# Antibody Fv design against an Mrr domain protein

The target was the restriction endonuclease type IV Mrr domain-containing protein from unclassified Sulfurospirillum.

Target sequence: MADLKYIVEFMSSKGKIFKSSQKIDLNLLQSRKKLDVFICVDLKGFYNIIFHTNQKSRITLASIDSIFELENKIIAHQKHNNKFKYLLISQAALCSKAKDILKQRGWRVYNDLV

Starting Fv, with heavy (H:) and light (L:) chains each numbered sequentially: VH: QVQLVQSGAEVKKPGSSVKVSCKASGGSLSNYVVSWVRQAPGQGLEWMGWIIPMIGLTNYAQKFQGRVIITADESSNTAYMELNSLKSEDTAVYYCAKTMGSAFQVSDKDSNYALAIWGQGTMVTVSS VL: DIVLTQTPLSLPVSLGDQASISCRSSQSLLNSDGNTYLHWYLQKPGQSPKLLIYKVSNRDSGVPDRFSGSGSGTDFTLKISRVEAEDLGVYFCSQASEGMRITFGAGTKLELK

Predicted starting complex, target first:
């Protein structure tokens, strides 16, 4: 499983520097999904919501629907404008239709984690 | 030494609303779960809901769903609980309380949801 | 919601007595993360509740060692090995397992005979 330090370092390698970074307790979101969810505030004060999956099975439409459900539970305070959304994939292939839907919704997808 | 200081006592008419504040000093509320718990005279404790101020995530007890609104203002380090459509049965002391552990954690084994710090309570009396 | 049943509701004691309070839950409180989020609070007359024991058996800072918590699954116990005057008040068990949706037992009033 990816810890906070690894995620922050990976995002730094992509040019995103955060002034604060937190891993969300999925029990508080009432989720039992095997996902890591991070809330990171960049230097401009914008919210960056990072989902990470270490699943081995192919990421399907059902997989990303589950992620969208979790995203909807995370409500930015009015002063937390402009949310950037990321899916980080350690192992699995991403279904091409799921990839298209993520891109259409403005998500950034990375699958080059080590 | 986090302290929670609540707004003063209120007397309200049935059908009205009340908004109780809970201001923290000695530490930020932003990363914690702030719960609201009430206690009618001579009765036990009743959880109403909570908020994580940093992300605005709330969770409400079913009994209060639709009547309670819990909010937070990070800049003033204050949480709020608003209860609408007041009835005489809503006469109670209202407490805010903060978790010992952060809502955000590096390890699941460090999770601690216990309410470690409590405000002094706010008496709300609903009478005609 | 998870129901917590406390027994007894009133516990008259003499100072120096051992006291025991039971809390039974309607379902197991063992969380998938291996923790059991069962807590005990004391409310002295005219005061806010105060945390005593968290996660079954861990004493909060400053809580005397005459207080001990035990149990698992659905059955939990708070014991006071030697009751002192400062221990009088109402004891609540509480759980915060599923989604931190908190419930409380009805309370046990520890009072002098």
């Amino acid at each position: 499983m990816a810890d906070l330090k690894y995620i922050v370092e990976f995002m730094s390698s992509k040019g995103k520097i955060f002034k604060s970074s937190q891993k969300i307790d999925l029990n508080l979101l009432q989720s039992r999904k095997k996902l890591d969810v991070f809330i990171c505030v960049d230097l401009k004060g914008f919210y960056n919501i990072i989902f990470h999956t270490n699943q081995k099975s192919r990421i399907t439409l059902a997989s990303i629907d589950s992620i969208f459900e979790l995203e909807n539970k995370i409500i930015a305070h009015q002063k937390h404008n402009n949310k950037f959304k990321y899916l980080l994939i350690s192992q699995a292939a991403l279904c091409s239709k799921a990839k298209d839907i993520l891109k259409q919704r403005g998500w950034r997808v990375y699958n080059d984690l080590v | 030494q986090v302290q929670l200081v609540q707004s003063g006592a209120e007397v309200k008419k049935p059908g009205s609303s009340v908004k109780v504040s809970c201001k923290a000093s000695g530490g930020s509320l932003s990363n914690y779960v702030v719960s609201w718990v009430r206690q009618a005279p001579g009765q036990g404790l009743e959880w109403m809901g909570w908020i994580i101020p940093m992300i605005g995530l709330t969770n409400y007890a079913q009994k209060f769903q639709g009547r309670v609104i819990i909010t937070a203002d990070e800049s003033s380090n204050t949480a709020y609980m608003e209860l609408n459509s007041l009835k005489s049965e809503d006469t109670a002391v209202y407490y805010c309380a903060k978790t010992m552990g952060s809502a955000f954690q590096v390890s699941d084994k460090d999770s601690n949801y216990a309410l470690a710090i409590w405000g002094q309570g706010t008496m709300v009396t609903v009478s005609s | 919601d998870i129901v917590l049943t406390q027994t007894p509701l009133s516990l008259p004691v003499s100072l120096g007595d051992q006291a025991s309070i039971s809390c039974r839950s309607s379902q197991s409180l063992l969380n998938s993360d291996g923790n059991t989020y069962l807590h005990w609070y004391l409310q002295k007359p005219g005061q806010s509740p105060k945390l005593l024991i968290y996660k079954v058996s861990n004493r909060d800072s400053g809580v005397p060692d005459r207080f001990s918590g035990s149990g698992s699954g659905t059955d939990f116990t708070l014991k006071i090995s030697r009751v002192e005057a400062e221990d009088l008040g109402v004891y609540f068990c509480s759980q915060a397992s599923e989604g931190m949706r908190i419930t409380f037992g009805a309370g046990t009033k520890l009072e002098l005979k």

All structures, and all effects on binding, were computed rather than measured.

## The loops around target Asn27 and Leu28

Step 1 combined H:W50M, H:A103Y and L:E98P. H:Trp50 had rested on target Leu28, H:Ala103 had grazed target Lys23, Asp25 and Leu28, and L:Glu98 had brushed target Asn27. This variant's predicted binding was far weaker than that of the starting design. No reliable complex emerged, so contacts could not explain the loss.

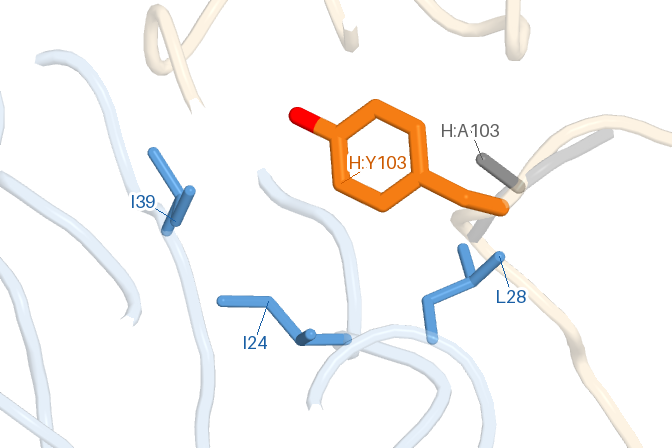
H:A103Y beside target Ile24, Leu28 and Ile39, with the old side chain gray, the new one orange and target residues blue. Here and below, any dashes link polar atoms that lie close in one sampled model; a bond that most other predictions lack is treated as absent in the text.

Step 2 made H:A103S, H:Y113F and L:R101Y. H:Tyr113 had hydrogen-bonded to target Asp25 and Asn27 while leaning on Leu28; the other two residues had made only glancing contact. The modelled grip on the target loosened sharply. The Fv could not be placed with confidence. Losing the tyrosine hydroxyl was a plausible cause, though that edit was not tested alone.

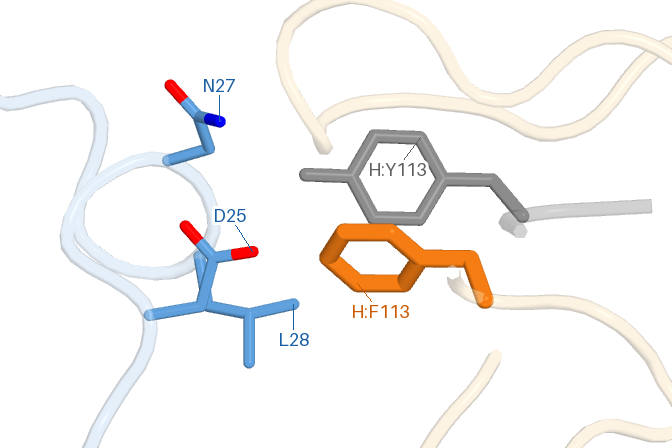
H:Y113F with target Asp25, Asn27 and Leu28.

Step 3 tried H:L57I, H:N59G and L:G99T. H:Leu57 had lain against target Leu29 and Lys73, H:Asn59 had skimmed target Gln30, and L:Gly99 had formed a backbone hydrogen bond to target Asn27. For this trio, predicted binding went far down. With no dependable pose, the cause remained open.

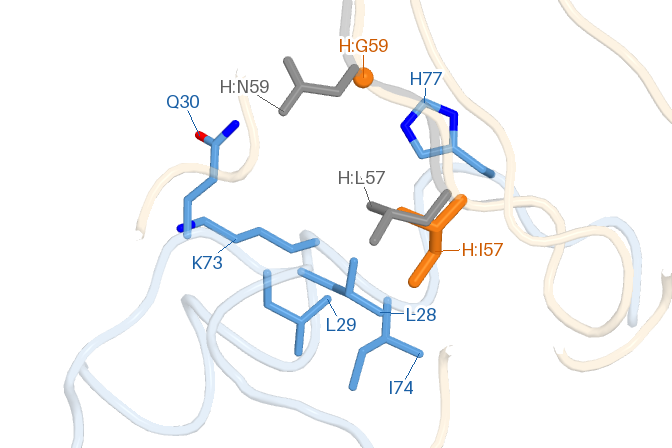
H:L57I and H:N59G among target Leu29, Gln30, Lys73 and His77.

## CDR-H3 along target Gln22 to Asp25

Step 4 paired H:F104L with L:E98D. H:Phe104 had covered target Gln22, Lys23 and Ile24, while L:Glu98 had scarcely reached target Asn27. The pair's computed binding was weaker than that of the starting design. H:Leu104 touched target Gln22, Ile24 and Ile39 and took over the backbone bond to Lys23 from H:Gln105, while H:Ile55 lost its packing against target Ile39. L:Asp98 stayed peripheral. Leucine may have filled the site less well than a broad ring.

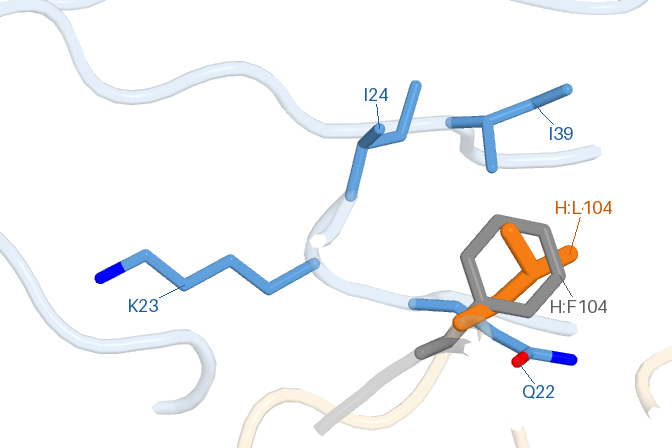
H:F104L with target Gln22, Lys23, Ile24 and Ile39.

Step 5 made the single edit H:Q105Y. H:Gln105 had bonded backbone to backbone with target Lys23 and rested against Asp25. The variant's predicted grip tightened, making it the best design so far. H:Tyr105 kept those contacts and added packing against target Lys23, probably because a ring offers more surface to lysine's long aliphatic stem. Elsewhere, H:Phe104 reached target Ile39, H:Lys109 formed a salt bridge with target Asp25, and H:Asn59 hydrogen-bonded to target Gln30.

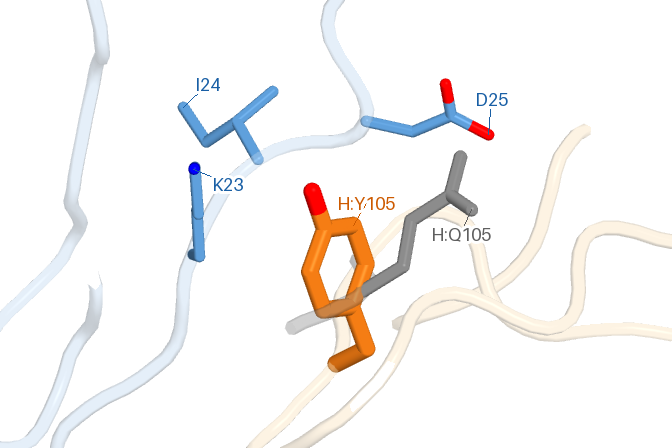
H:Q105Y with target Lys23, Ile24 and Asp25.

## CDR-H2 and the target surface around Ile74

Step 6 added H:I55L and L:E98Q. H:Ile55 had loosely bordered a largely hydrophobic target patch including Ile24, Ile39, Ile74 and Phe84, and L:Glu98 still grazed target Asn27. With these edits, modelled binding went down. H:Leu55 settled on target Ile74. Hydrogen bonds from H:Asn59 to target Gln30 and from L:Ser97 to target Asn27 disappeared, although L:Asp33 gained one to the latter. Moving the side chain's branch point may have disturbed the fit.

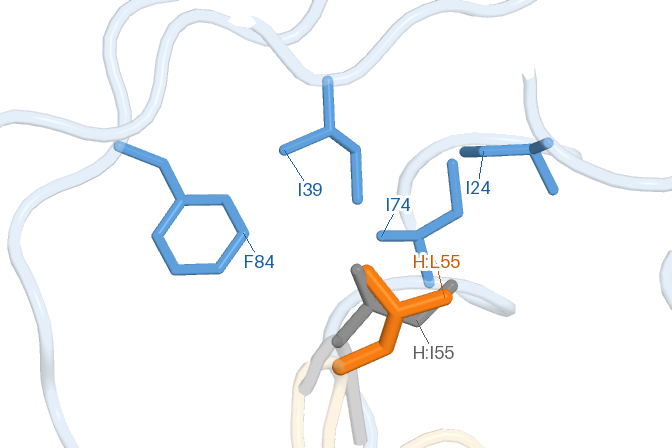
H:I55L with target Ile24, Ile39, Ile74 and Phe84.

Step 7 paired H:L57F with H:T58G. H:Leu57 had touched target Leu29 and Lys73, whereas H:Thr58 had no consistent partner. This variant's predicted binding was far stronger than that of the best design so far, and both edits were carried forward with H:Q105Y.

The pose shifted, seating H:Phe57 among target Ile24, Leu29, Ile74, His77, Gln78 and Phe84. H:Gly58 and H:Gly56 bonded to the backbones of target His77 and Lys79 respectively, and H:Met54 gained a backbone hydrogen bond to target Tyr47. Some contacts lapsed, including that of H:Ile52 with target Leu28. The ring probably filled a hydrophobic hollow while glycine let the main chain approach, but their contributions were not separated.

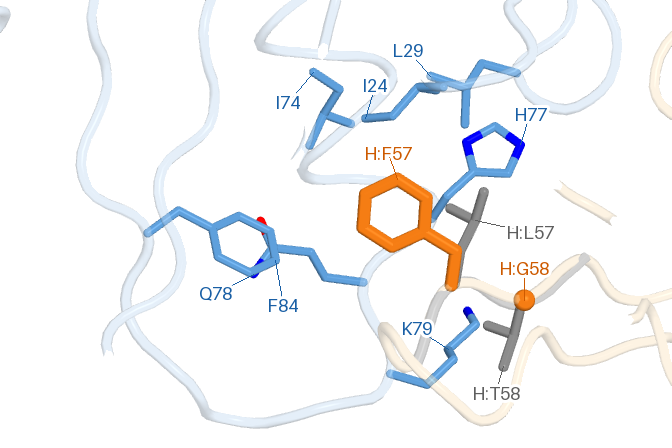
H:L57F and H:T58G with target Ile24, Leu29, Ile74, His77 and Phe84, the old binder laid onto the new pose.

Step 8 made H:M54H, H:G58T and H:N59Q. H:Met54 had bonded to target Tyr47, and H:Gly58 and H:Asn59 had both engaged target His77. The computed grip loosened greatly. No trustworthy pose remained. Restoring threonine might have obstructed the close backbone approach, but either companion edit could also have been responsible.

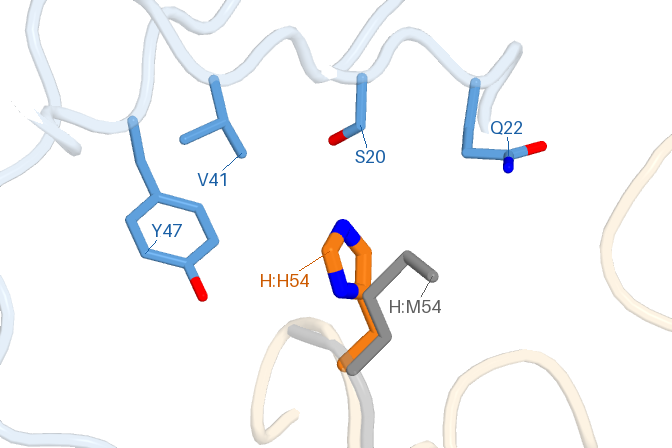
H:M54H with target Ser20, Gln22, Val41 and Tyr47, the variant laid onto the earlier design's pose.

Step 9 tried H:F57L, H:G58R and L:N31K. H:Phe57 had occupied the hydrophobic patch, H:Gly58 had bonded to target His77, and L:Asn31 had brushed target Asn27. Here, predicted binding fell steeply. The pose shifted, H:Leu57 returned to target Leu29 and Lys73, and the backbone bonds to target Tyr47, His77 and Lys79 vanished. A new hydrogen bond from L:Lys31 to target Asn27 apparently could not compensate. This reversal suggested that the phenylalanine and glycine pair underpinned the pose.

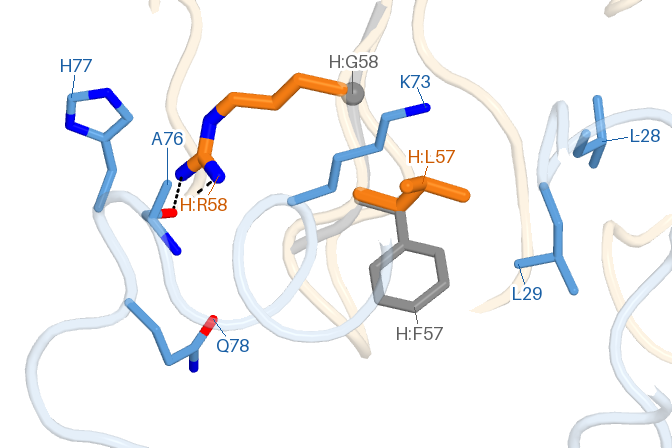
H:F57L and H:G58R with target Leu29, Lys73, Ala76 and His77, the old binder laid onto the new pose.

## The target's Val41 strand and the light-chain edge

Step 10 combined H:M54F and L:E98Q. H:Met54 had offered its backbone bond to target Tyr47, and L:Glu98 by now had a salt bridge with target Arg32. The variant's modelled binding was about on par with that of the best design so far, which was retained. H:Phe54 kept the bond and added packing against target Gln22, Ile39 and Val41, while L:Gln98 gave up the salt bridge. Gain and loss may have cancelled.

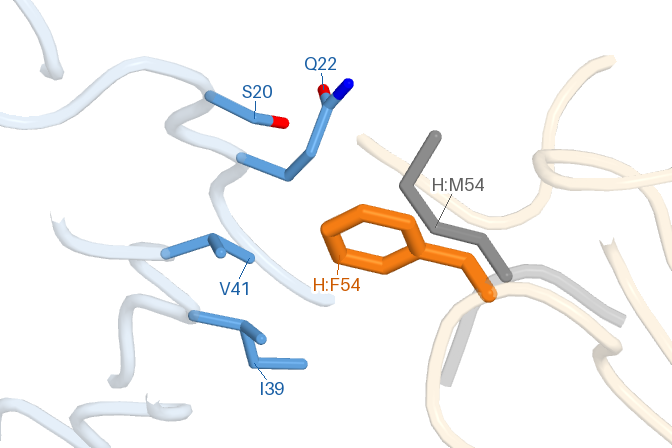
H:M54F with target Ser20, Gln22, Ile39 and Val41.

Step 11 made L:Y37T, L:G99W and L:M100W. L:Tyr37 had skimmed target Asn27, L:Gly99 had bonded to that residue's backbone, and L:Met100 had leaned on target Leu28. The predicted grip slackened severely. No credible complex was found; two tryptophans may have been too bulky for a loop lying so near the target.

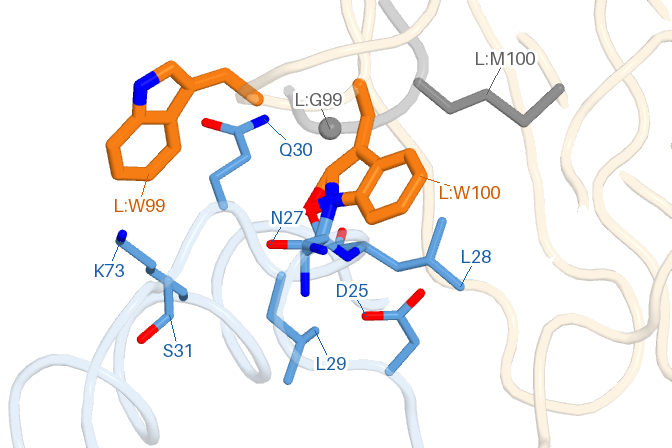
L:M100W and L:G99W with target Asn27, Leu28, Leu29 and Gln30.

Step 12 combined H:M54F, H:S111T and L:E98Q. H:Met54 and L:Glu98 had engaged target Tyr47 and Arg32 respectively, and H:Ser111 had no lasting contact. With all three, computed binding went up, and they joined the best design so far. H:Phe54 lay on target Ile39 and Val41 and kept the backbone bond. H:Ile55 gained packing against target Phe84, H:Phe104 regained target Ile39, and L:Asp33 hydrogen-bonded to target Asn27. Only H:S111T distinguished this variant from step 10, yet the threonine merely grazed target Asp25. Its effect was perhaps indirect, through the shape of CDR-H3.

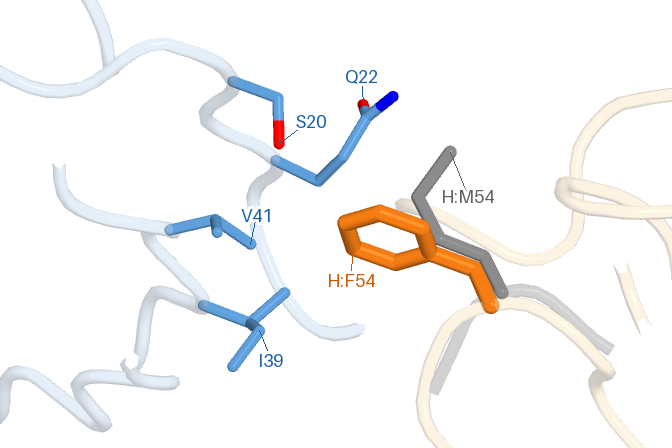
H:M54F beside target Ser20, Gln22, Ile39 and Val41.

## The heavy-chain loops around target Ile24 and Asp25

Step 13 paired H:Y105L with H:Y113T. H:Tyr105 had held target Lys23 and Asp25, and H:Tyr113 had bonded to target Asp25 and Asn27 while touching Leu28. This variant's predicted binding was weaker than that of the best design so far. H:Leu105 preserved its predecessor's contacts and added target Ile24, but H:Thr113 made no stable contact. Threonine's short reach was therefore the likelier cause.

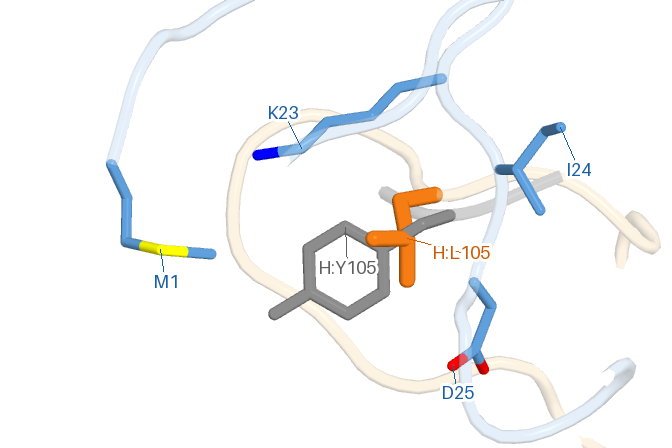
H:Y105L with target Met1, Lys23, Ile24 and Asp25.

Step 14 made H:Y105F and H:Y113R, replacing the same two tyrosines around target Asp25. The modelled grip loosened drastically. H:Phe105 rested only on target Gln22, without the backbone bond to Lys23, and H:Arg113 hardly met target Asp25 or Asn27. A flexible positive side chain seemed a poor substitute for tyrosine even beside an aspartate, though both edits may have contributed.

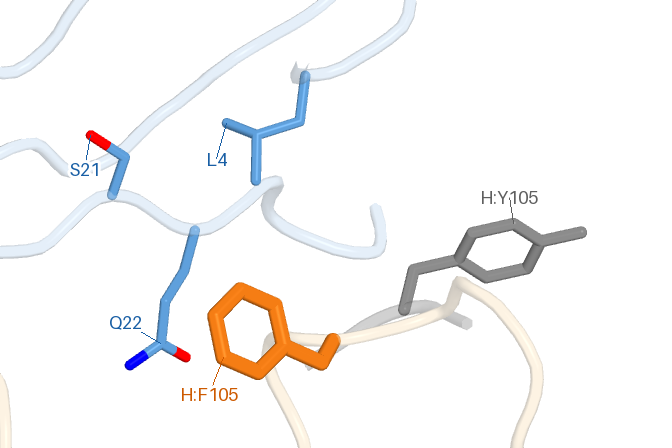
H:Y105F with target Leu4, Ser21 and Gln22, the old binder laid onto the new pose.

Step 15 tested H:I55L alone. H:Ile55 had nestled against target Ile39 and Phe84. With this edit, predicted binding went down. H:Leu55 kept target Ile39 and gained a backbone hydrogen bond to Asn82 but lost Phe84, while H:Phe57 lost target Ile24. Together with step 6, this suggested that isoleucine's shape mattered as well as its hydrophobicity.

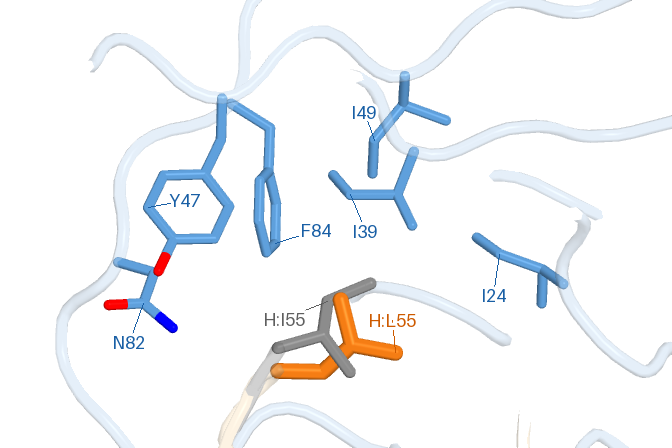
H:I55L with target Ile24, Ile39, Asn82 and Phe84.

## The whole interface

The best design overall came from step 12 and carried H:M54F, H:L57F, H:T58G, H:Q105Y, H:S111T and L:E98Q. Its interface was confidently modelled, and its predicted binding was far stronger than at the start.

Final Fv: VH: QVQLVQSGAEVKKPGSSVKVSCKASGGSLSNYVVSWVRQAPGQGLEWMGWIIPFIGFGNYAQKFQGRVIITADESSNTAYMELNSLKSEDTAVYYCAKTMGSAFYVSDKDTNYALAIWGQGTMVTVSS VL: DIVLTQTPLSLPVSLGDQASISCRSSQSLLNSDGNTYLHWYLQKPGQSPKLLIYKVSNRDSGVPDRFSGSGSGTDFTLKISRVEAEDLGVYFCSQASQGMRITFGAGTKLELK

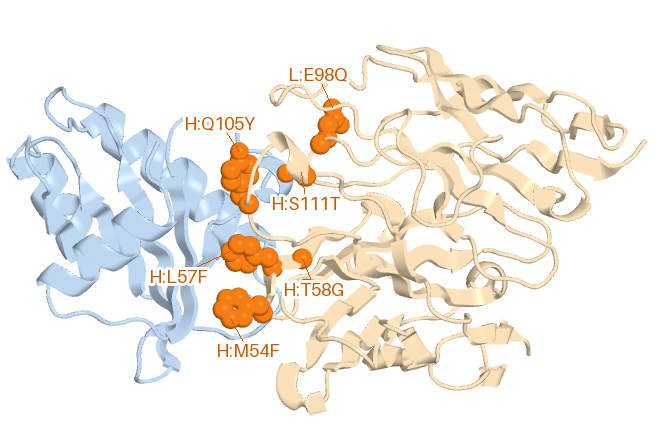
The final complex, with the target pale blue, the binder pale orange and side chains that differ from the start as orange spheres.

The predictions favored a CDR-H2 that combined hydrophobic packing with backbone hydrogen bonds: H:Phe57 against target Ile24, Leu29, Ile74 and Phe84, flanking glycines bonded to target His77 and Lys79, and beta-branched H:Ile55. In CDR-H3, they favored aromatic H:Phe104 and H:Tyr105 along target Gln22 to Asp25, with H:Tyr113 hydrogen-bonding to target Asp25 and Asn27. H:Phe54 and L:Gln98 paid off only alongside H:Thr111.

They disfavored leucine at H:55 and combinations that removed the rings at H:57, H:104 or H:113 or enlarged H:Gly58 or L:Gly99. H:Trp50 and L:Met100, which covered target Leu28, also seemed worth keeping. Apart from H:I55L, these cautions rested on grouped edits, so the blame at any one position remained uncertain.